# Designing an antibody Fv against an Acidobacteriota MmcQ/YjbR family DNA-binding protein

Target sequence: MLQWSDFLLREVLDWPNVTSRPMFGMTAVYRGNDIFGVLPRTRAMDTPYSVSFKLFPRNSGLDKALKADPRIIVPDAKQAKWISFELESGDDLPDAVSWFVRAYQLARRPSRPPHRSKDT

Starting Fv, numbered sequentially along each chain: VH: EVQLQESGPGLVKPGGSLSLSCAASGFTFSDYWMSWVRQTPERGLEWVAYIKPNGNTRYAPSTVKGRFTVSRDNAKNTLYLQMNSLTSEDTAVYYCAAMEPDLLLYFSYWGQGTLVTVSS VL: DIQMTQSPASLSASVGDRVTITCRASENILDNLAWYQQKPGKSPKLLVYNADELLEGVPSRFSGSGSGTDFSLTISSLQPEDFATYYCQHGSIYSITFGSGTKLEIK

All structures here were computed, and every effect on binding is a prediction drawn from them rather than a measurement.

## CDR-L1 and the helix around target S98

Step 1, VL N32Q, was predicted to improve binding. The asparagine had hydrogen-bonded to target S98; glutamine kept that bond, packed against the serine and also bonded to its backbone, probably because the extra methylene gave the amide more reach. VL I93 traded target E11 for W15 and V101, while VH K52 lost its salt bridge to E11. This design became the reference.

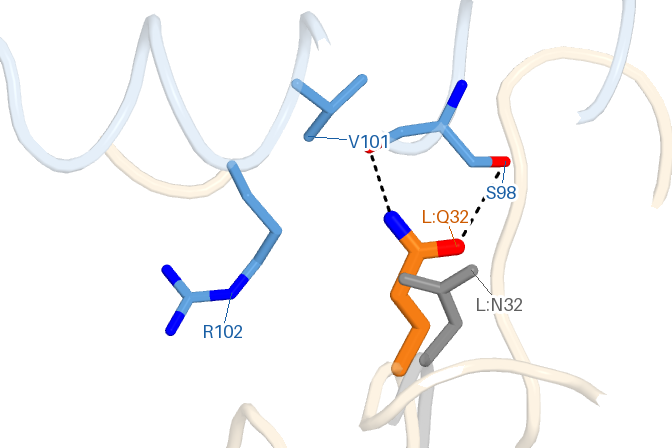
VL N32Q beside target S98, V101 and R102, with the old side chain gray, the new one orange and target residues blue. These views use one predicted model apiece and draw its polar contacts as dashes; the text goes by what most predictions agree on, which may be fewer bonds.

In step 2, VL Q32E, the modelled interaction got much weaker. Glutamate still hydrogen-bonded to target S98 but lost the backbone bond and the packing, and VL I93 came off target W15. The two side chains are almost the same shape, so the likely cause was the exchange of a neutral hydrogen-bond donor for a charged group that only accepts. Glutamine stayed.

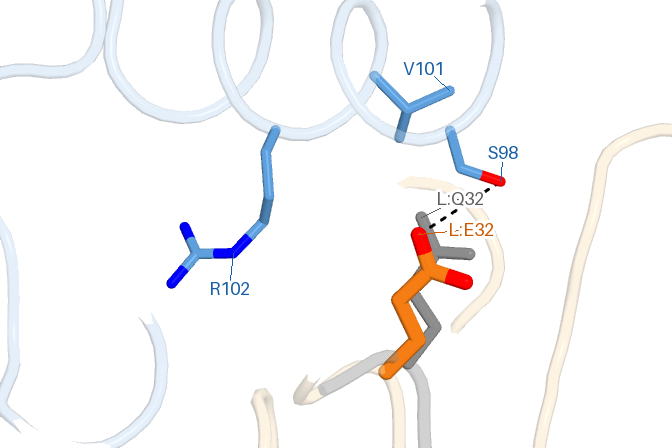
VL Q32E with target S98, V101 and R102.

VL N28T, in step 3, left predicted binding about the same. The asparagine had only grazed target A68, and threonine made no lasting contact, suggesting that this position lay at the rim of the interface. The change was not kept.

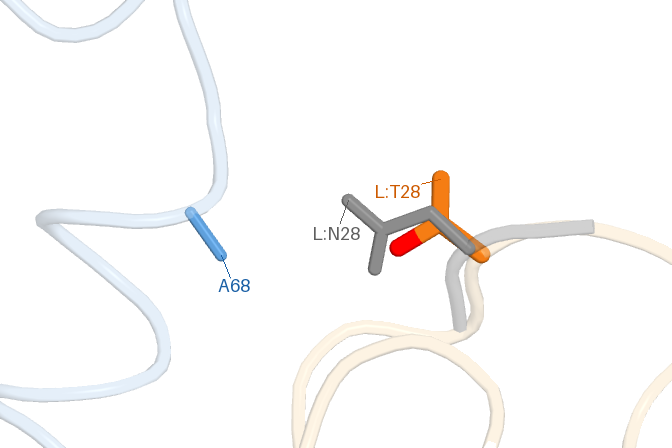
VL N28T near target A68.

## CDR-H2 and the light-chain loops

Step 4, VH K52V, was computed to be roughly neutral. Lysine had packed against target D14 and formed a salt bridge with it, whereas valine hardly reached it. VH W33 picked up packing on target P16, which may have compensated, or the lysine's ion pair may have been worth little. The reference was unchanged.

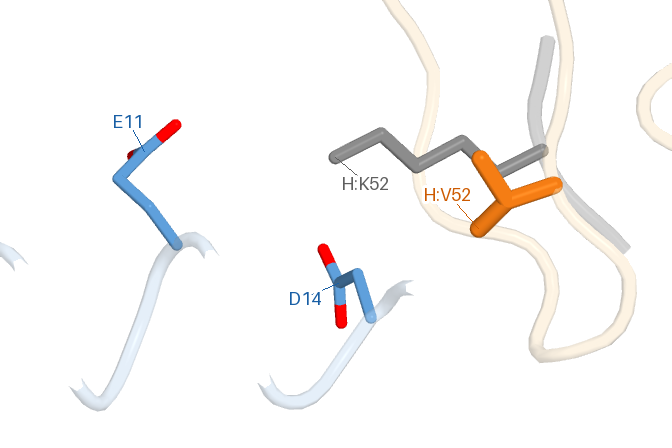
VH K52V opposite target E11 and D14.

With VL I93F in step 5, the Fv was predicted to bind far worse. Phenylalanine packed on the same target residues as isoleucine, W15, V97 and V101, although VH N56 lost its hydrogen bond to target D14. These contacts did not explain so large an effect. A rigid ring may have fitted the hydrophobic patch poorly, and isoleucine was retained.

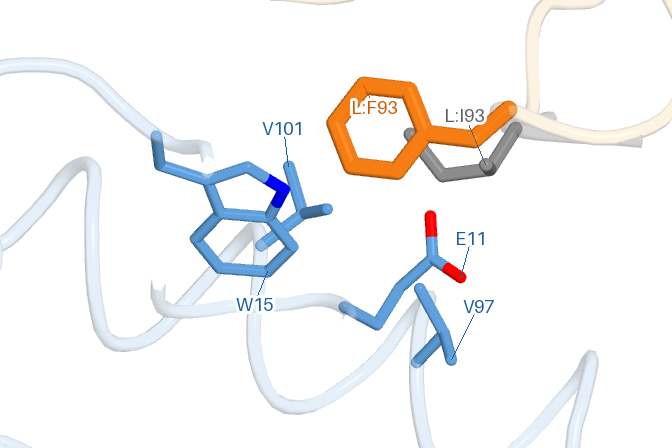
VL I93F among target E11, W15, V97 and V101.

Step 6 introduced VH K52R, which was predicted to stabilize the complex. Where lysine had paired with target D14 alone, arginine formed salt bridges with both E11 and D14, though VL Q32 and VL Y94 each gave up some packing. Since valine had matched lysine, the benefit probably came from the broad guanidinium group spanning both carboxylates, rather than from positive charge alone. The change joined VL N32Q in the reference.

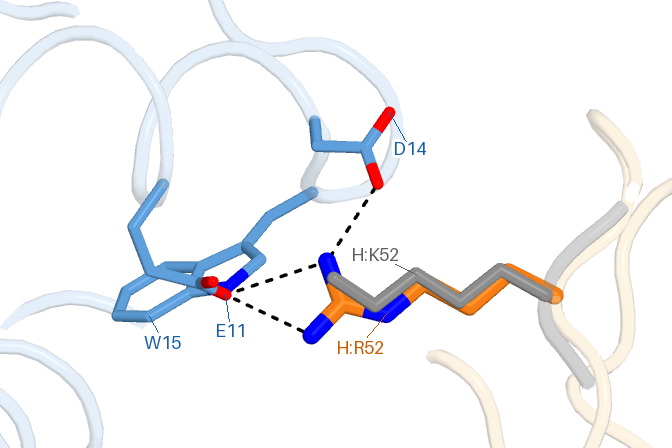
VH K52R with target E11, D14 and W15.

Step 7, VL N50G, was predicted to impair binding. Asparagine had packed on target R102 and hydrogen-bonded to Q105; glycine did neither and merely brushed target N59. VL Q32 also lost its bond to the target S98 backbone, so the asparagine may have helped seat its neighbors against the helix. It remained in place.

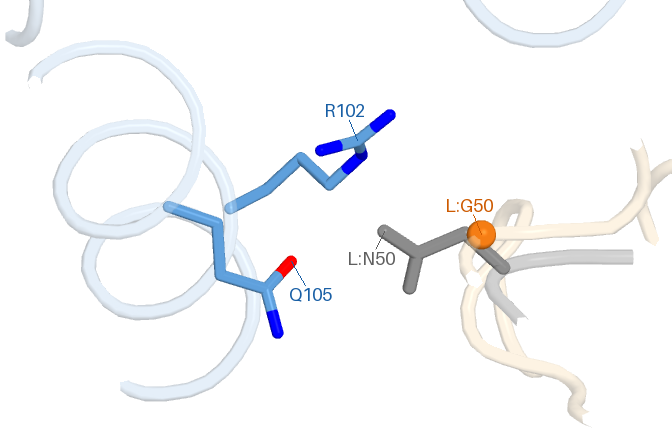
VL N50G next to target R102 and Q105.

The modelled interaction got stronger in step 8, with VL L30I. Isoleucine preserved the leucine's packing on target S98 and W99 and added A65, while VL Q32 gained packing on target R102. Moving the branch closer to the backbone apparently suited the space between these helical residues, with no increase in size. This change was carried into the reference too.

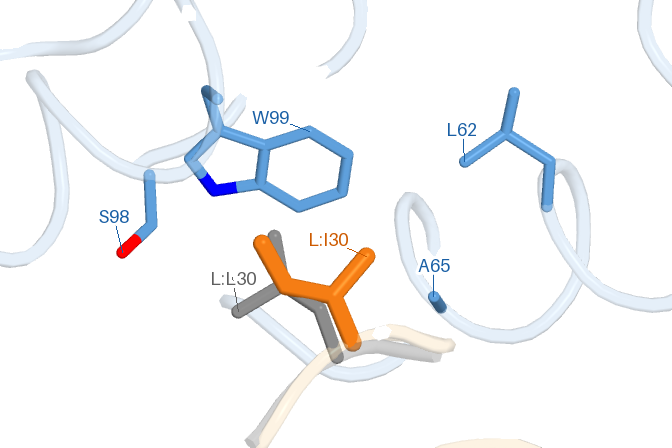
VL L30I against target L62, A65, S98 and W99.

## CDR-H3 and the surroundings of target R102

VH P101Q, in step 9, made no clear difference to predicted binding. The proline's backbone had hydrogen-bonded to target Y104, while glutamine only skimmed P16 and Y104. VL Q32 lost its packing on target R102, and VL E27 came near the like-charged target D95. The contacts did not show why these shifts cost so little. Proline was kept.

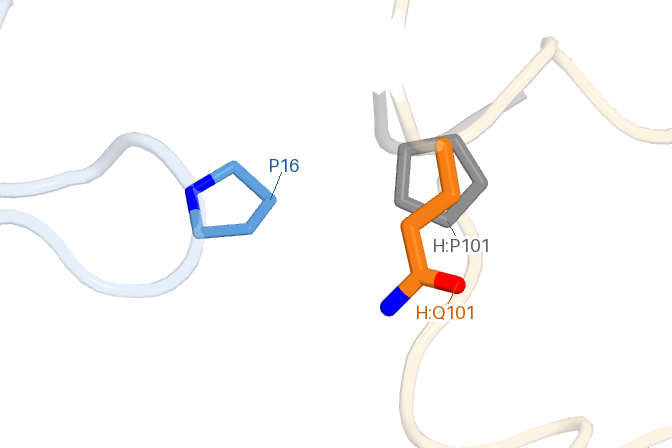
VH P101Q near target P16.

In step 10, VH D102E, the Fv was predicted to bind about as well as the reference. Both acids formed a salt bridge with target R31, and the longer glutamate also packed on P110, to no evident benefit. The site seemed to accept a carboxylate at either length, and aspartate stayed.

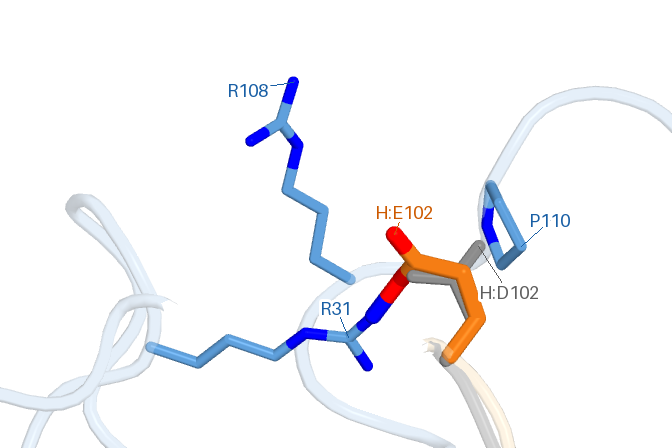
VH D102E with target R31, R108 and P110.

Step 11, VL D31N, was predicted to destabilize the complex severely. Aspartate had both packed against target R102 and formed a salt bridge with it, and asparagine offered only a hydrogen bond. With the shape nearly preserved and no other contacts altered, the lost negative charge was the most likely cause. The change was discarded.

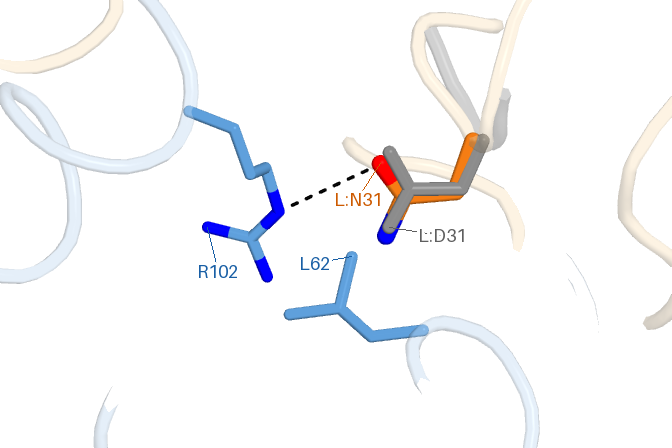
VL D31N beside target L62 and R102.

VH L104V was computed to be unfavorable in step 12. Leucine had packed on target W15, P16 and Y104, but the shorter valine made only a glancing contact with Q105. The Fv shifted on the target, VH L103 moved onto W15 and Y104, and VH W33 lost its hold on W15. Valine probably could not fill the space as leucine had, so the reference stood.

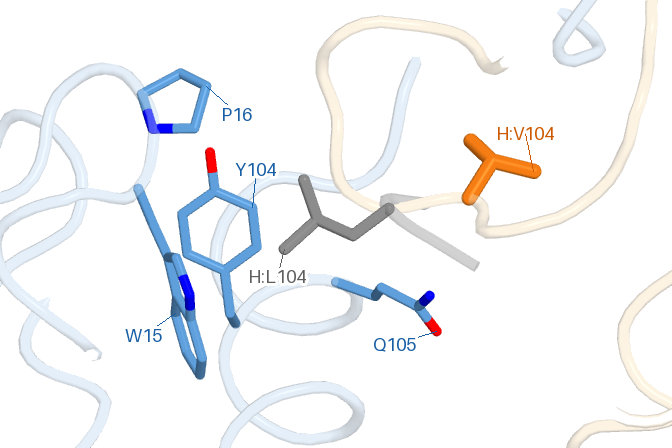
VH L104V with target W15, P16, Y104 and Q105.

Step 13 brought VH L105D, and the modelled interaction got weaker. Leucine had rested on target V101, whereas aspartate scarcely met V101 or Q105. VL I93 also left V101 and gained packing on target E11. A short, charged side chain was presumably a poor partner for this nonpolar spot, and leucine was retained.

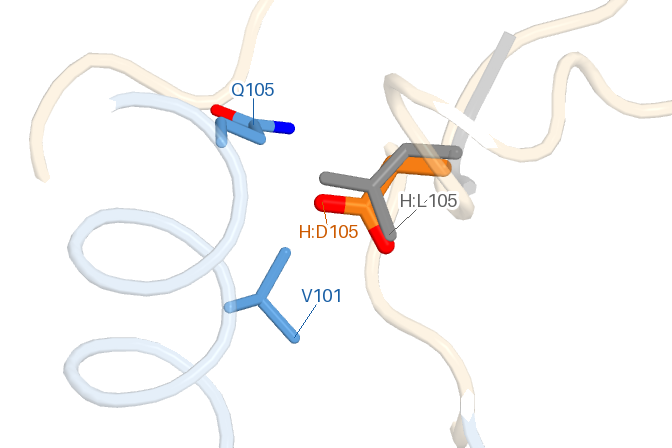
VH L105D facing target V101 and Q105.

## CDR-L1 and CDR-H3 around target V101

In step 14, VL Q32N restored the starting residue and was predicted to impair binding. Glutamine had bonded to the target S98 backbone and packed on R102; asparagine was left at the fringe of both. The Fv shifted, and VL I93 moved from target W15 and V101 back to E11. This mirrored step 1 and supported the inference that the amide needed the longer reach. Glutamine stayed.

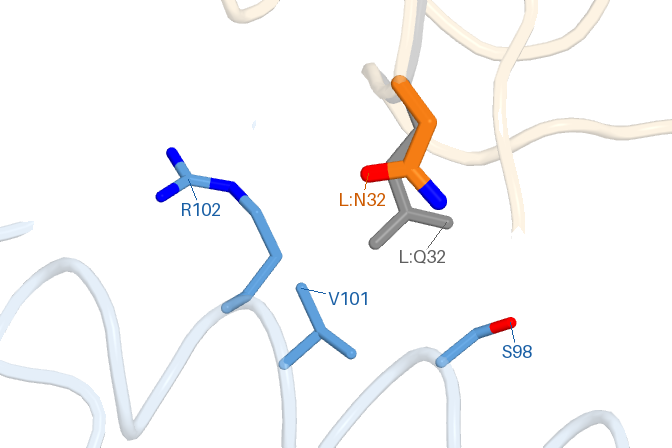
VL Q32N with target S98, V101 and R102.

With VH L104F in step 15, the Fv was predicted to bind worse. Phenylalanine kept target W15 and Y104, exchanged P16 for V101 and made a backbone hydrogen bond to Q105. However, the backbone bonds from VH P101 to target Y104 and from VH L103 to target Q105 disappeared. Taken with the valine result, this suggested that leucine's size and shape let the whole loop settle, and it was kept.

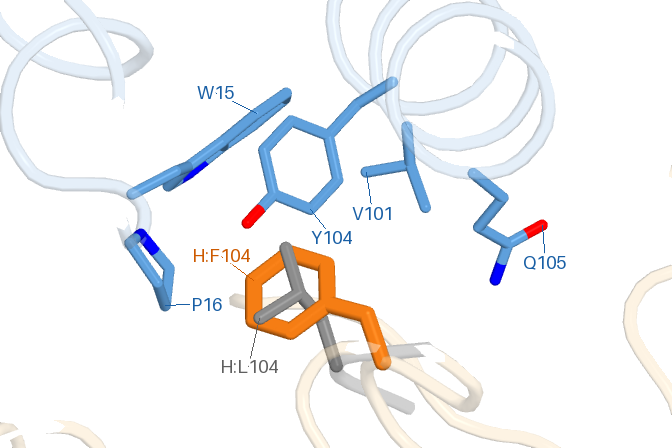
VH L104F among target W15, P16, V101, Y104 and Q105.

Step 16 repeated VL Q32E, now alongside VH R52 and VL I30, and it was again computed to be strongly unfavorable. Glutamate hydrogen-bonded to target S98 but lost the backbone bond and the packing on R102. The Fv shifted, and CDR-H3 lost its backbone bonds to target Y104 and Q105. Despite lying near target R102, the acid formed no salt bridge with it, and the change was dropped.

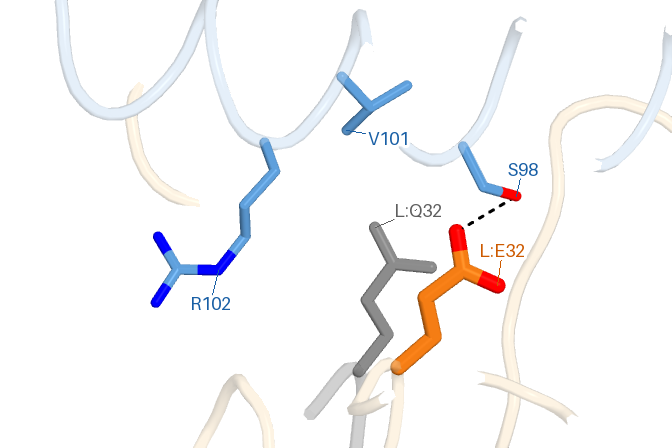
VL Q32E alongside target S98, V101 and R102.

VH L105F, in step 17, was predicted to destabilize the complex. Phenylalanine packed on target V101 just as leucine had, but the Fv moved and the backbone bonds of VH P101 and VH L103 were lost. New contacts, including a salt bridge from VL E53 to target R102, did not make up the difference. Given the aspartate result, this position seemed to need moderate size as well as nonpolar character. Leucine remained.

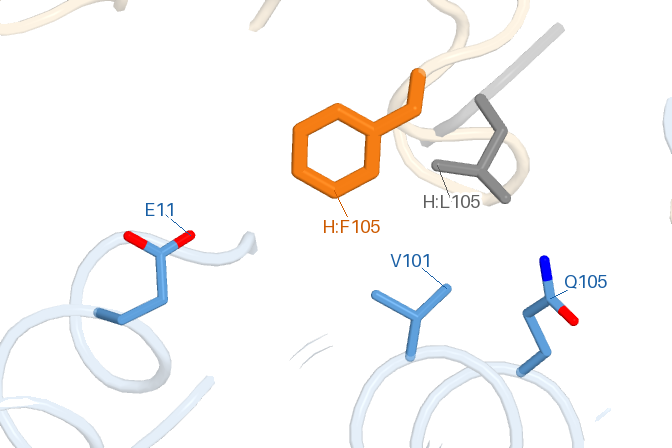
VH L105F with target E11, V101 and Q105.

## The resulting Fv

The best design was the reference set in step 8, carrying VL N32Q + VH K52R + VL L30I. It was predicted to bind far better than the starting Fv, and its interface was modelled with confidence.

Final sequence: VH: EVQLQESGPGLVKPGGSLSLSCAASGFTFSDYWMSWVRQTPERGLEWVAYIRPNGNTRYAPSTVKGRFTVSRDNAKNTLYLQMNSLTSEDTAVYYCAAMEPDLLLYFSYWGQGTLVTVSS VL: DIQMTQSPASLSASVGDRVTITCRASENIIDQLAWYQQKPGKSPKLLVYNADELLEGVPSRFSGSGSGTDFSLTISSLQPEDFATYYCQHGSIYSITFGSGTKLEIK

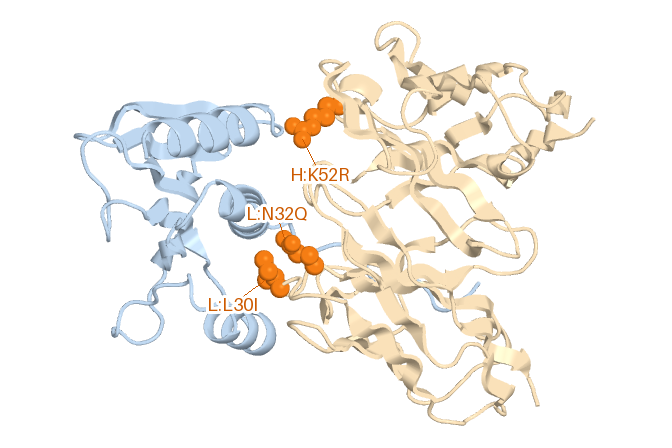
The whole final complex, with the target pale blue, the Fv pale orange and the side chains that differ from the start as orange spheres.

## What the target wants from a binder

Along the helix bearing target S98, R102 and Q105, the predictions favored closely matched chemistry. VL 31 needed a negative charge for R102, VL 32 a neutral amide long enough to reach the S98 backbone, and VL 50 its asparagine for R102 and Q105. Isoleucine at VL 30 suited target A65, S98 and W99 better than leucine did.

On the hydrophobic surface formed by target W15, P16, V97, V101 and Y104, the models preferred medium-sized aliphatic side chains: VL I93, VH L104 and VH L105. At the acidic pair E11 and D14, they favored arginine at VH 52. VH W33 on target W15, and VH N54 and N56 on target D14, also contributed contacts, although those positions were never varied.

VL 28, VH 101 and VH 102 each tolerated the one alternative tried. The changes to avoid, according to the predictions, were neutralizing VL 31, shortening VL 32 or making it acidic, removing the side chain at VL 50, shrinking VH 104, putting aspartate at VH 105, and placing phenylalanine at VL 93, VH 104 or VH 105.